# Nanobody substitutions against a DUF6922 domain-containing protein

The target is a DUF6922 domain-containing protein from Chitinophagaceae: MDKAVKISSVFPKHLFWDVKLEQLDADRDQDLIIPRALFMTSEISFQEDIEKLERIYSSAAIINTLKNTKERISNRVCEMVADRYHIPVFHRYSHR

The starting nanobody, numbered sequentially rather than by an antibody scheme: EVQLLESGGGEVQPGGSLRLSCAASGFTFSKSWMSWYRQAPGKQREWVSTINPGGETFYAESVKGRFTISRDNAKNTLYLQMSSLRAEDTAVYYCAAFEWDDDTGDNYFYWGQGTLVTVKP

A model of the two together, with the target as the first chain:
């Protein structure tokens, strides 16, 4: 790979409270990085937050990770992602 | 109703100190991620510092070593102790709270109205 991404240069430390941010690897830790990048996302911040992910990951990787993650990610974020990528709405929580 | 009410802003000389406070109500303060953000004229709002529910603290590189975030869960109050202030620290400082509801999967992000800090050139 001729493209190495330093995760600590893209994402703030407070989203990765339980790991060493400087030791994260984009490929190895995709399943953590994608949902954490969107953990505190609001409607106001969504465009900025998702664009940071798109610099690293394909839309397919983002979608598949969010559909299968066990990390905390809100249904509203899932809706915004589905709208951005023009796919059917998906949710992580059924009791809404 | 959620309220975040910042205070403690004002004018200060370079090298000076200020302590910001944020009085919070309307949510479970002890379970929230509490943050300070700031917005300088003509710039985007930027993250400054966060203290999580467990008391761990995180800082932007530009303020590390000069600012100290803290919380008093008994008083539902967030603090930012600022020292060694510089002209580039001039901004409106915002208190922010993030809440996650484990039962519903809903998240909530709340903003205060801000307090102005001016460091004279």
């Amino acid at each position: 790979m001729d493209k190495a991404v330093k995760i600590s240069s893209v994402f703030p430390k407070h989203l990765f409270w339980d790991v060493k941010l400087e030791q994260l690897d984009a490929d190895r830790d995709q399943d953590l990085i994608i949902p954490r990048a969107l953990f505190m996302t609001s409607e106001i911040s969504f465009q900025e937050d998702i664009e940071k992910l798109e610099r690293i990951y394909s839309s397919a990787a983002i979608i598949n990770t969010l559909k299968n993650t066990k990390e905390r990610i809100s249904n509203r974020v899932c809706e915004m992602v589905a709208d951005r990528y023009h796919i059917p709405v998906f949710h992580r929580y059924s009791h809404r | 109703e959620v309220q975040l009410l910042e205070s403690g802003g004002g004018e200060v000389q370079p090298g000076g100190s200020l302590r910001l406070s944020c009085a919070a109500s309307g949510f479970t303060f002890s379970k929230s991620w509490m943050s300070w953000y700031r917005q300088a004229p003509g710039k985007q709002r930027e993250w400054v510092s966060t203290i999580n529910p467990g008391g761990e603290t995180f800082y932007a590189e530009s303020v590390k070593g000069r600012f100290t975030i803290s919380r008093d869960n008994a008083k539902n109050t967030l603090y930012l102790q600022m020292s060694s202030l510089r002209a580039e620290d001039t901004a409106v400082y915002y208190c922010a709270a993030f809440e996650w509801d484990d039962d519903t999967g809903d998240n909530y992000f709340y903003w205060g109205q801000g307090t102005l800090v001016t460091v004279k050139p």

All structures and outcomes here are computed predictions, plausible but untested by experiment.

Trial 1. Changing tryptophan 33 to leucine in the binder's CDR1 is computed to be strongly unfavorable. The indole lies against target Trp17, Phe39 and Met40, whereas the leucine variant has no reliable modelled placement. Leucine is probably too small to cover this hydrophobic patch. The starting design remains the template, the best design so far and the basis of the next trial.

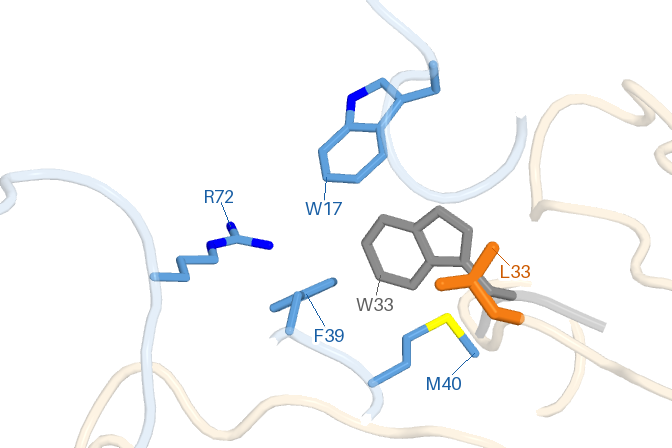
Tryptophan 33 (old side chain, gray) to leucine (new, orange), with target Trp17, Phe39, Met40 and Arg72 in blue. The close-ups each come from a single predicted structure, whose polar contacts are dashed; the text follows the consensus of the predictions, so the two can differ.

Trial 2. Tryptophan 100 to phenylalanine, in CDR3, scores above the template and is carried forward. Both rings contact target Phe39, Arg72, Ile73, Ser74 and Tyr93. Nearby, binder Gly105 gains a backbone-to-backbone hydrogen bond with target Asn75, while binder Asn107 moves its hydrogen bond from the backbone of target Phe39 to that of Thr41 and settles against Ser74. The smaller ring may let the loop seat better.

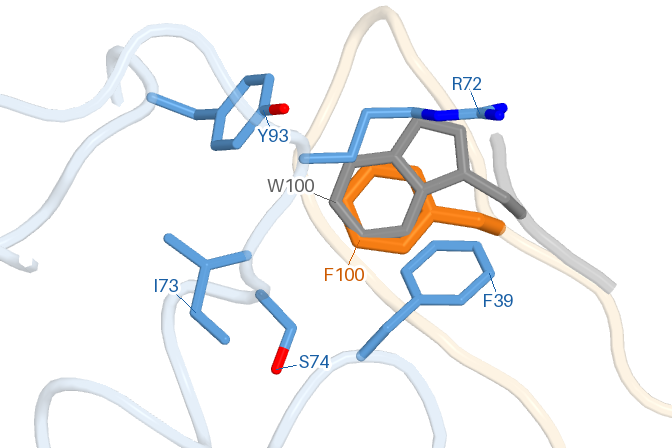
Tryptophan 100 to phenylalanine, among target Phe39, Arg72, Ile73, Ser74 and Tyr93.

Trial 3. The calculation strongly disfavors phenylalanine 100 to tyrosine. Tyrosine adds a hydrogen bond to the backbone of target Ile73 but loses contact with Tyr93, and binder Asn107 loses its bond to target Thr41. Accommodating the hydroxyl seems to cost more than the new bond returns.

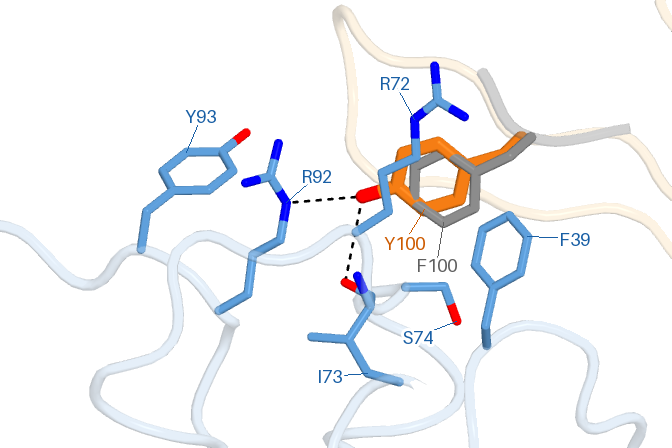
Phenylalanine 100 to tyrosine, with target Phe39, Arg72, Ile73, Ser74 and Tyr93.

Trial 4. With threonine 50 changed to asparagine in CDR2, the design is expected to be a stronger binder, and it becomes the template. Either side chain rests against His14, in a target helix, and the one new contact is between binder Trp33 and target Arg72. The benefit may be indirect, since the contacts at position 50 do not explain it.

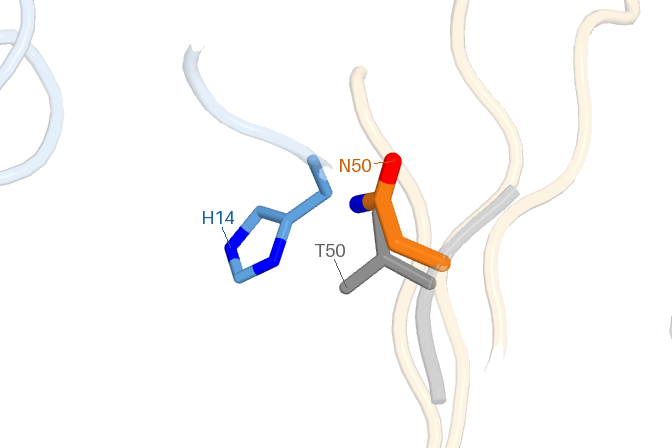
Threonine 50 to asparagine, beside target His14.

Trial 5. Glycine 105 to leucine, in CDR3, scores below the template. Leucine keeps the backbone bond with target Asn75 and reaches Arg92, Tyr93 and Ser94. However, binder Phe100 loses target Tyr93, binder Trp33 loses target Arg72, and binder Thr104 loses its backbone hydrogen bond to Asn75. The added bulk appears to displace more useful contacts than it makes.

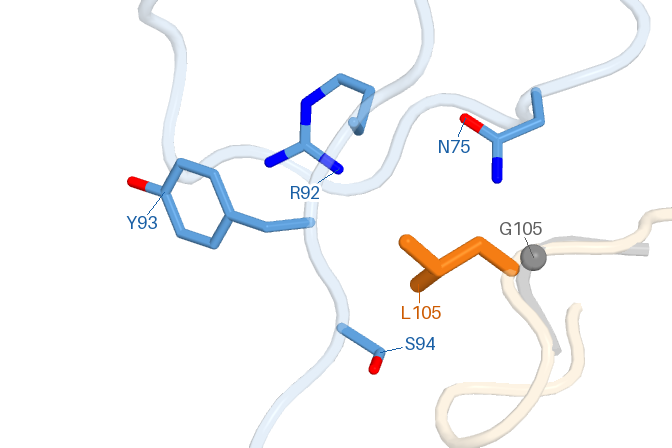
Glycine 105 to leucine, with target Asn75, Arg92, Tyr93 and Ser94.

Trial 6. The neighboring substitution, threonine 104 to valine, is computed to be unfavorable. The hydrogen bond from this residue's backbone to target Asn75 disappears, leaving valine only grazing Asn75 and Tyr93, and binder Phe109 parts from target Thr41. The two side chains are similar in size, so threonine's hydroxyl may help maintain the loop's shape.

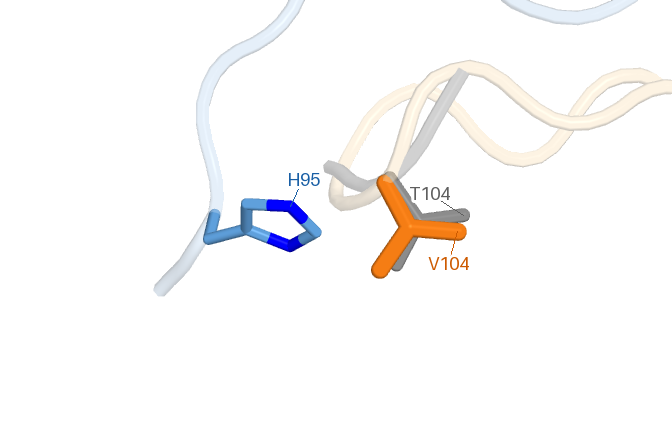
Threonine 104 to valine, with target His95.

Trial 7. Returning phenylalanine 100 to tryptophan, now with binder Asn50 present, is expected to give a weaker binder. The ring keeps the same target neighbors, but binder Asp102 loses its salt bridge with target Arg72, and the backbones of binder Thr104 and Gly105 lose their bonds to target Asn75. As trial 2 suggests, the larger ring probably holds the loop out of position.

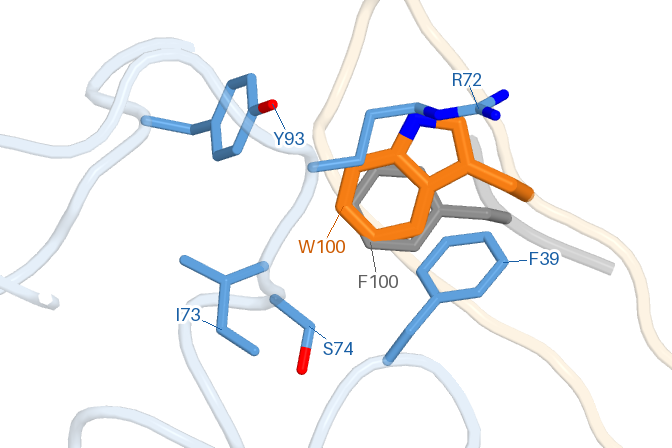
Phenylalanine 100 to tryptophan, among target Phe39, Arg72, Ile73, Ser74 and Tyr93.

Trial 8. Phenylalanine 100 to serine scores far below the template. Without the ring that sits among target Phe39, Arg72, Ile73, Ser74 and Tyr93, the complex cannot be modelled with confidence. A small polar side chain presumably leaves this site unfilled.

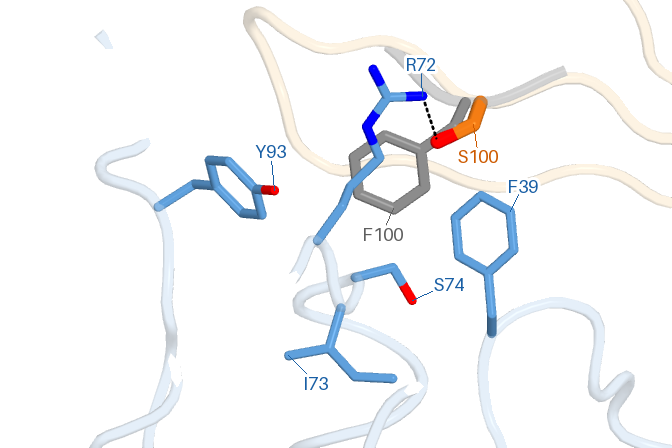
Phenylalanine 100 to serine, with target Phe39, Arg72, Ile73, Ser74 and Tyr93.

Trial 9. Glycine 105 to asparagine is disfavored by the calculation. Asparagine retains the backbone bond with target Asn75, touches Arg92 and hydrogen-bonds to the backbone of Tyr93. As with leucine, binder Trp33 and Phe100 lose target Arg72 and Tyr93, respectively, which suggests that the difficulty is one of space more than polarity.

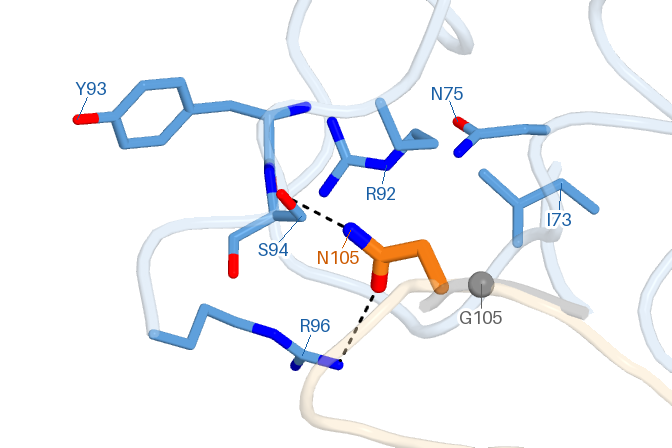
Glycine 105 to asparagine, with target residues including Asn75, Arg92 and Tyr93.

Trial 10. Changing aspartate 106 to proline in CDR3 is computed to be highly unfavorable. In the template, aspartate only brushes target His95, yet the proline variant yields no dependable binding arrangement. So light a contact hardly explains the result. Proline restricts the backbone and lacks an amide hydrogen, so it may distort the loop.

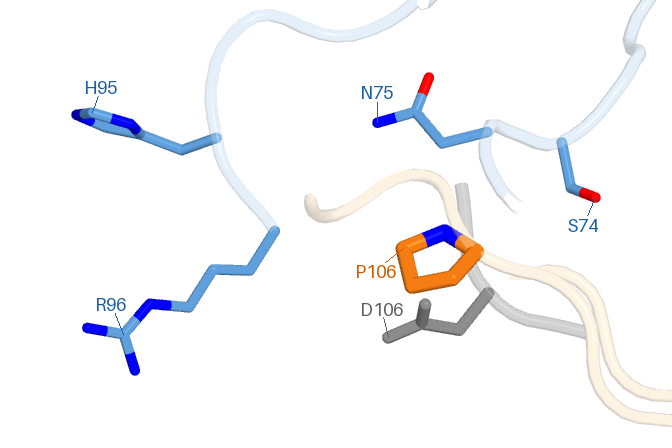
Aspartate 106 to proline, with target Ser74, Asn75, His95 and Arg96.

Trial 11. A much weaker binder is expected from phenylalanine 98 to serine, also in CDR3. Phenylalanine covers target Phe39 and Met40, and with serine the binder's position becomes uncertain. Like binder Trp33, this ring probably supplies essential hydrophobic packing against that target loop.

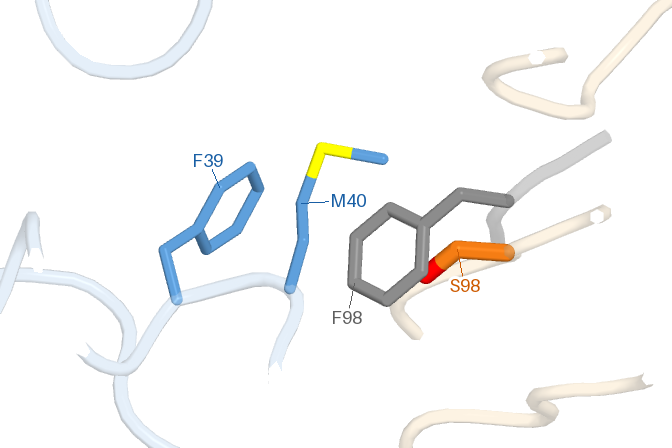
Phenylalanine 98 to serine, beside target Phe39 and Met40.

Trial 12. Tryptophan 33 to phenylalanine scores below the template. The smaller ring keeps target Phe39 and Met40 but trades Arg72 for Trp17, and binder Phe109 loses target Thr41 and Ser42. The penalty is milder than leucine's on the starting design, suggesting that an aromatic ring does part of the job and the broader indole does it better.

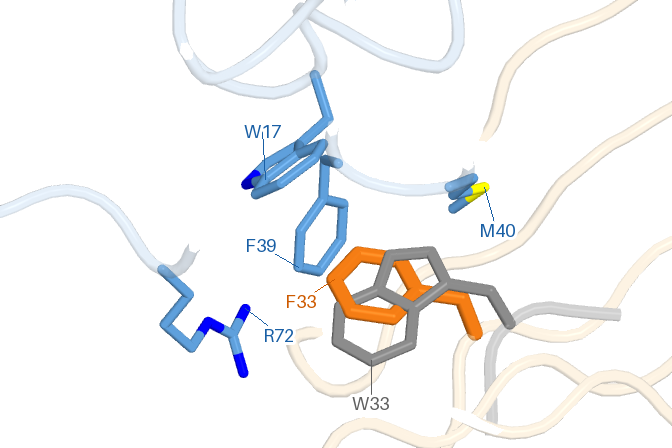
Tryptophan 33 to phenylalanine, with target Trp17, Phe39, Met40 and Arg72.

Trial 13. The calculation favors phenylalanine 109 to histidine in CDR3, and this substitution joins the template. Phenylalanine lies along target Met40, Thr41 and Ser42. Histidine keeps the Ser42 contact and forms a hydrogen bond to the backbone of Met40. A ring with polar nitrogens likely suits this stretch, where the target offers backbone groups and small hydroxyl side chains.

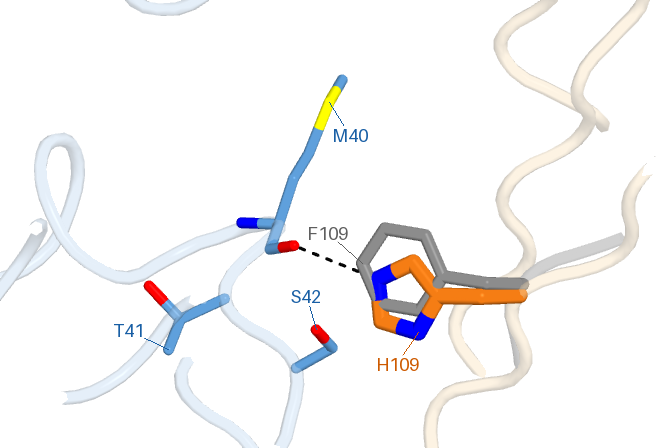
Phenylalanine 109 to histidine, beside target Met40, Thr41 and Ser42.

Trial 14. Glycine 105 to arginine is computed to be unfavorable. Arginine preserves the backbone bond and lies against target Asn75 and Tyr93, while binder Trp33 gains target Trp17. However, binder Asn107 loses its hydrogen bond to target Ser74, and binder Phe100 loses Tyr93. That last loss accompanies leucine, asparagine and arginine alike, making crowding a plausible common cause.

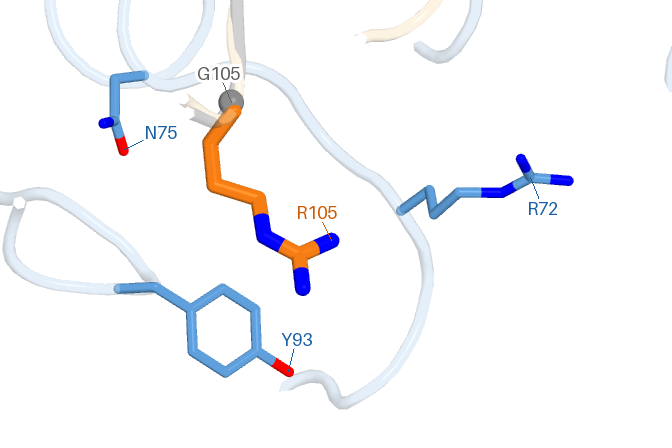
Glycine 105 to arginine, with target Arg72, Asn75 and Tyr93.

Trial 15. In CDR2, phenylalanine 58 to glutamate is expected to make a weaker binder. The ring spans target Lys13, His14 and Trp17, whereas glutamate touches only Lys13 and forms no salt bridge despite the opposite charge. Binder Trp33 also shifts from target Arg72 to Trp17. Covering this patch appears to matter more than matching its charge.

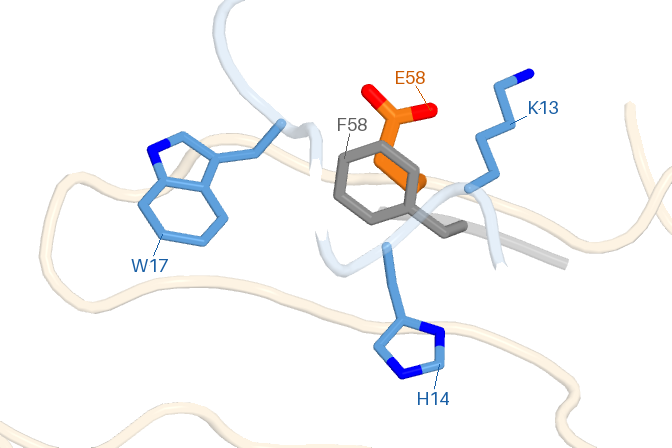
Phenylalanine 58 to glutamate, with target Lys13, His14 and Trp17.

Trial 16. Aspartate 102 to glutamate, in CDR3, scores about level with the template, which keeps aspartate. Both acids form a salt bridge with target Arg72, and glutamate's extra packing against that residue brings no clear benefit. The charge pairing seems to tolerate either length.

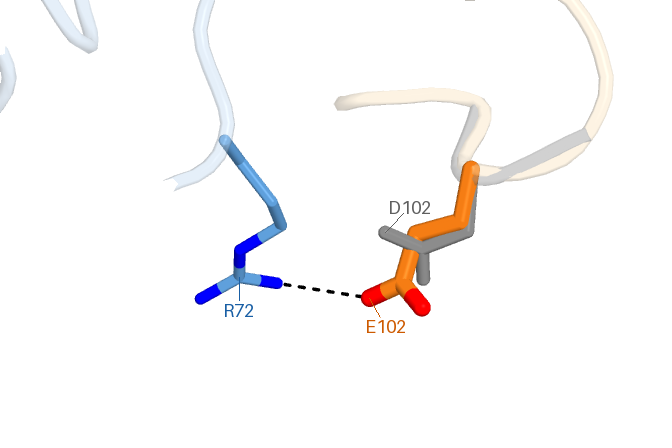
Aspartate 102 to glutamate, beside target Arg72.

Trial 17. Changing asparagine 107 to glycine in CDR3 is computed to be roughly neutral, and asparagine stays. Its hydrogen bond and packing with target Ser74 give way to a glancing contact, while binder His109 gains packing against target Met40. Either the asparagine contributes little or the new contact offsets its loss.

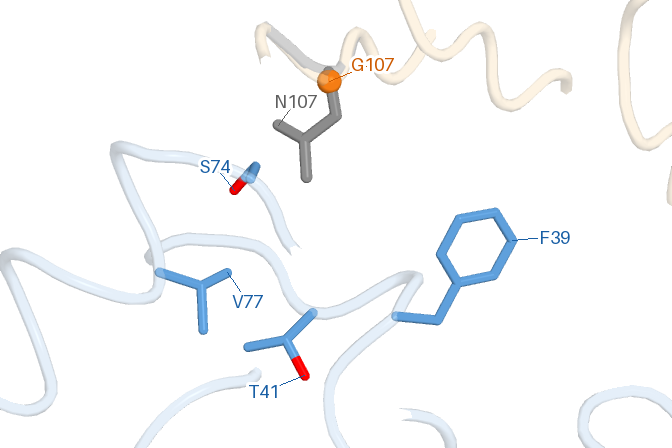
Asparagine 107 to glycine, with target Phe39, Thr41, Ser74 and Val77.

Trial 18. The calculation disfavors phenylalanine 58 to glutamine. Glutamine retains target His14 and Trp17 but misses Lys13. Elsewhere, binder His109 gains packing against target Met40, and binder Trp33 loses target Arg72. Neither polar replacement at position 58 spans the whole patch, which points to a preference for a broad aromatic face.

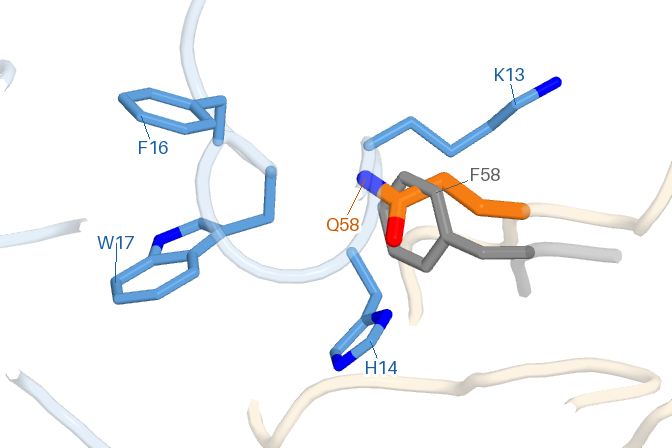
Phenylalanine 58 to glutamine, with target Lys13, His14, Phe16 and Trp17.

Trial 19. Histidine 109 to leucine scores far below the template. The bond to the backbone of target Met40 and the contact with Ser42 both vanish, leaving leucine with no lasting partner, and binder Trp33 loses target Arg72. Given that phenylalanine also reaches this surface, a flat ring seems to fit here, preferably one that can hydrogen-bond.

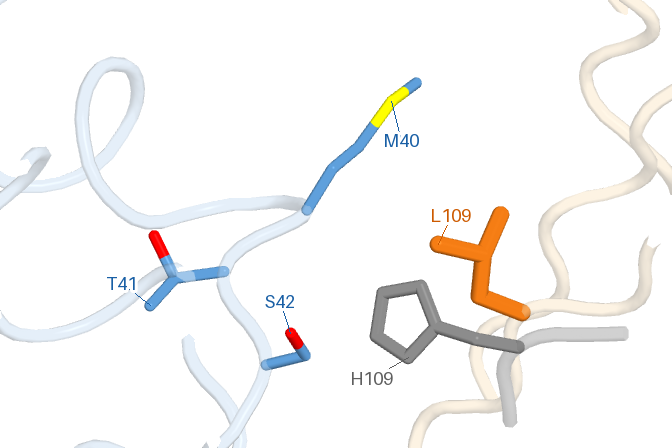
Histidine 109 to leucine, beside target Met40, Thr41 and Ser42.

The best design overall is the template from trial 13, which combines threonine 50 to asparagine, tryptophan 100 to phenylalanine and phenylalanine 109 to histidine. It scores far above the starting nanobody, and its interface is predicted with confidence.

Its sequence is: EVQLLESGGGEVQPGGSLRLSCAASGFTFSKSWMSWYRQAPGKQREWVSNINPGGETFYAESVKGRFTISRDNAKNTLYLQMSSLRAEDTAVYYCAAFEFDDDTGDNYHYWGQGTLVTVKP

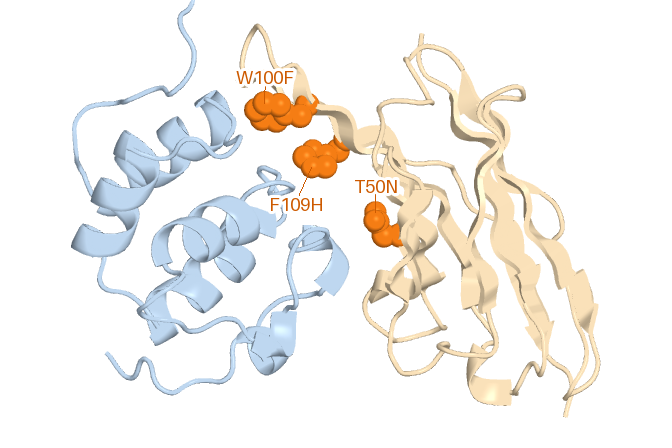
The whole final complex, with the target pale blue, the binder pale orange and side chains that differ from the start as orange spheres.

Against this target, the predictions favor an interface carried by aromatic side chains. Binder Trp33 and Phe98 cover target Phe39 and Met40, while binder Phe58 spans target Lys13, His14 and Trp17. At binder position 100, among target Phe39, Arg72, Ile73, Ser74 and Tyr93, phenylalanine is preferred to tryptophan and strongly preferred to tyrosine or serine.

Around these rings, the predictions favor histidine at binder position 109 to bond with the backbone of target Met40, and asparagine at 50, which joins the binder's framework Trp47 against target His14. Glycine is preferred at binder position 105, whose backbone pairs with target Asn75. Either acid at binder position 102 can partner target Arg72, and binder position 107 accepts asparagine or glycine.

The calculations argue against smaller or nonaromatic replacements at binder positions 33, 58 and 98, as well as valine at 104, added bulk at 105, proline at 106 and leucine at 109. A new contact is best judged together with its effects on the rest of CDR3, because several disfavored substitutions gain one locally while breaking others nearby.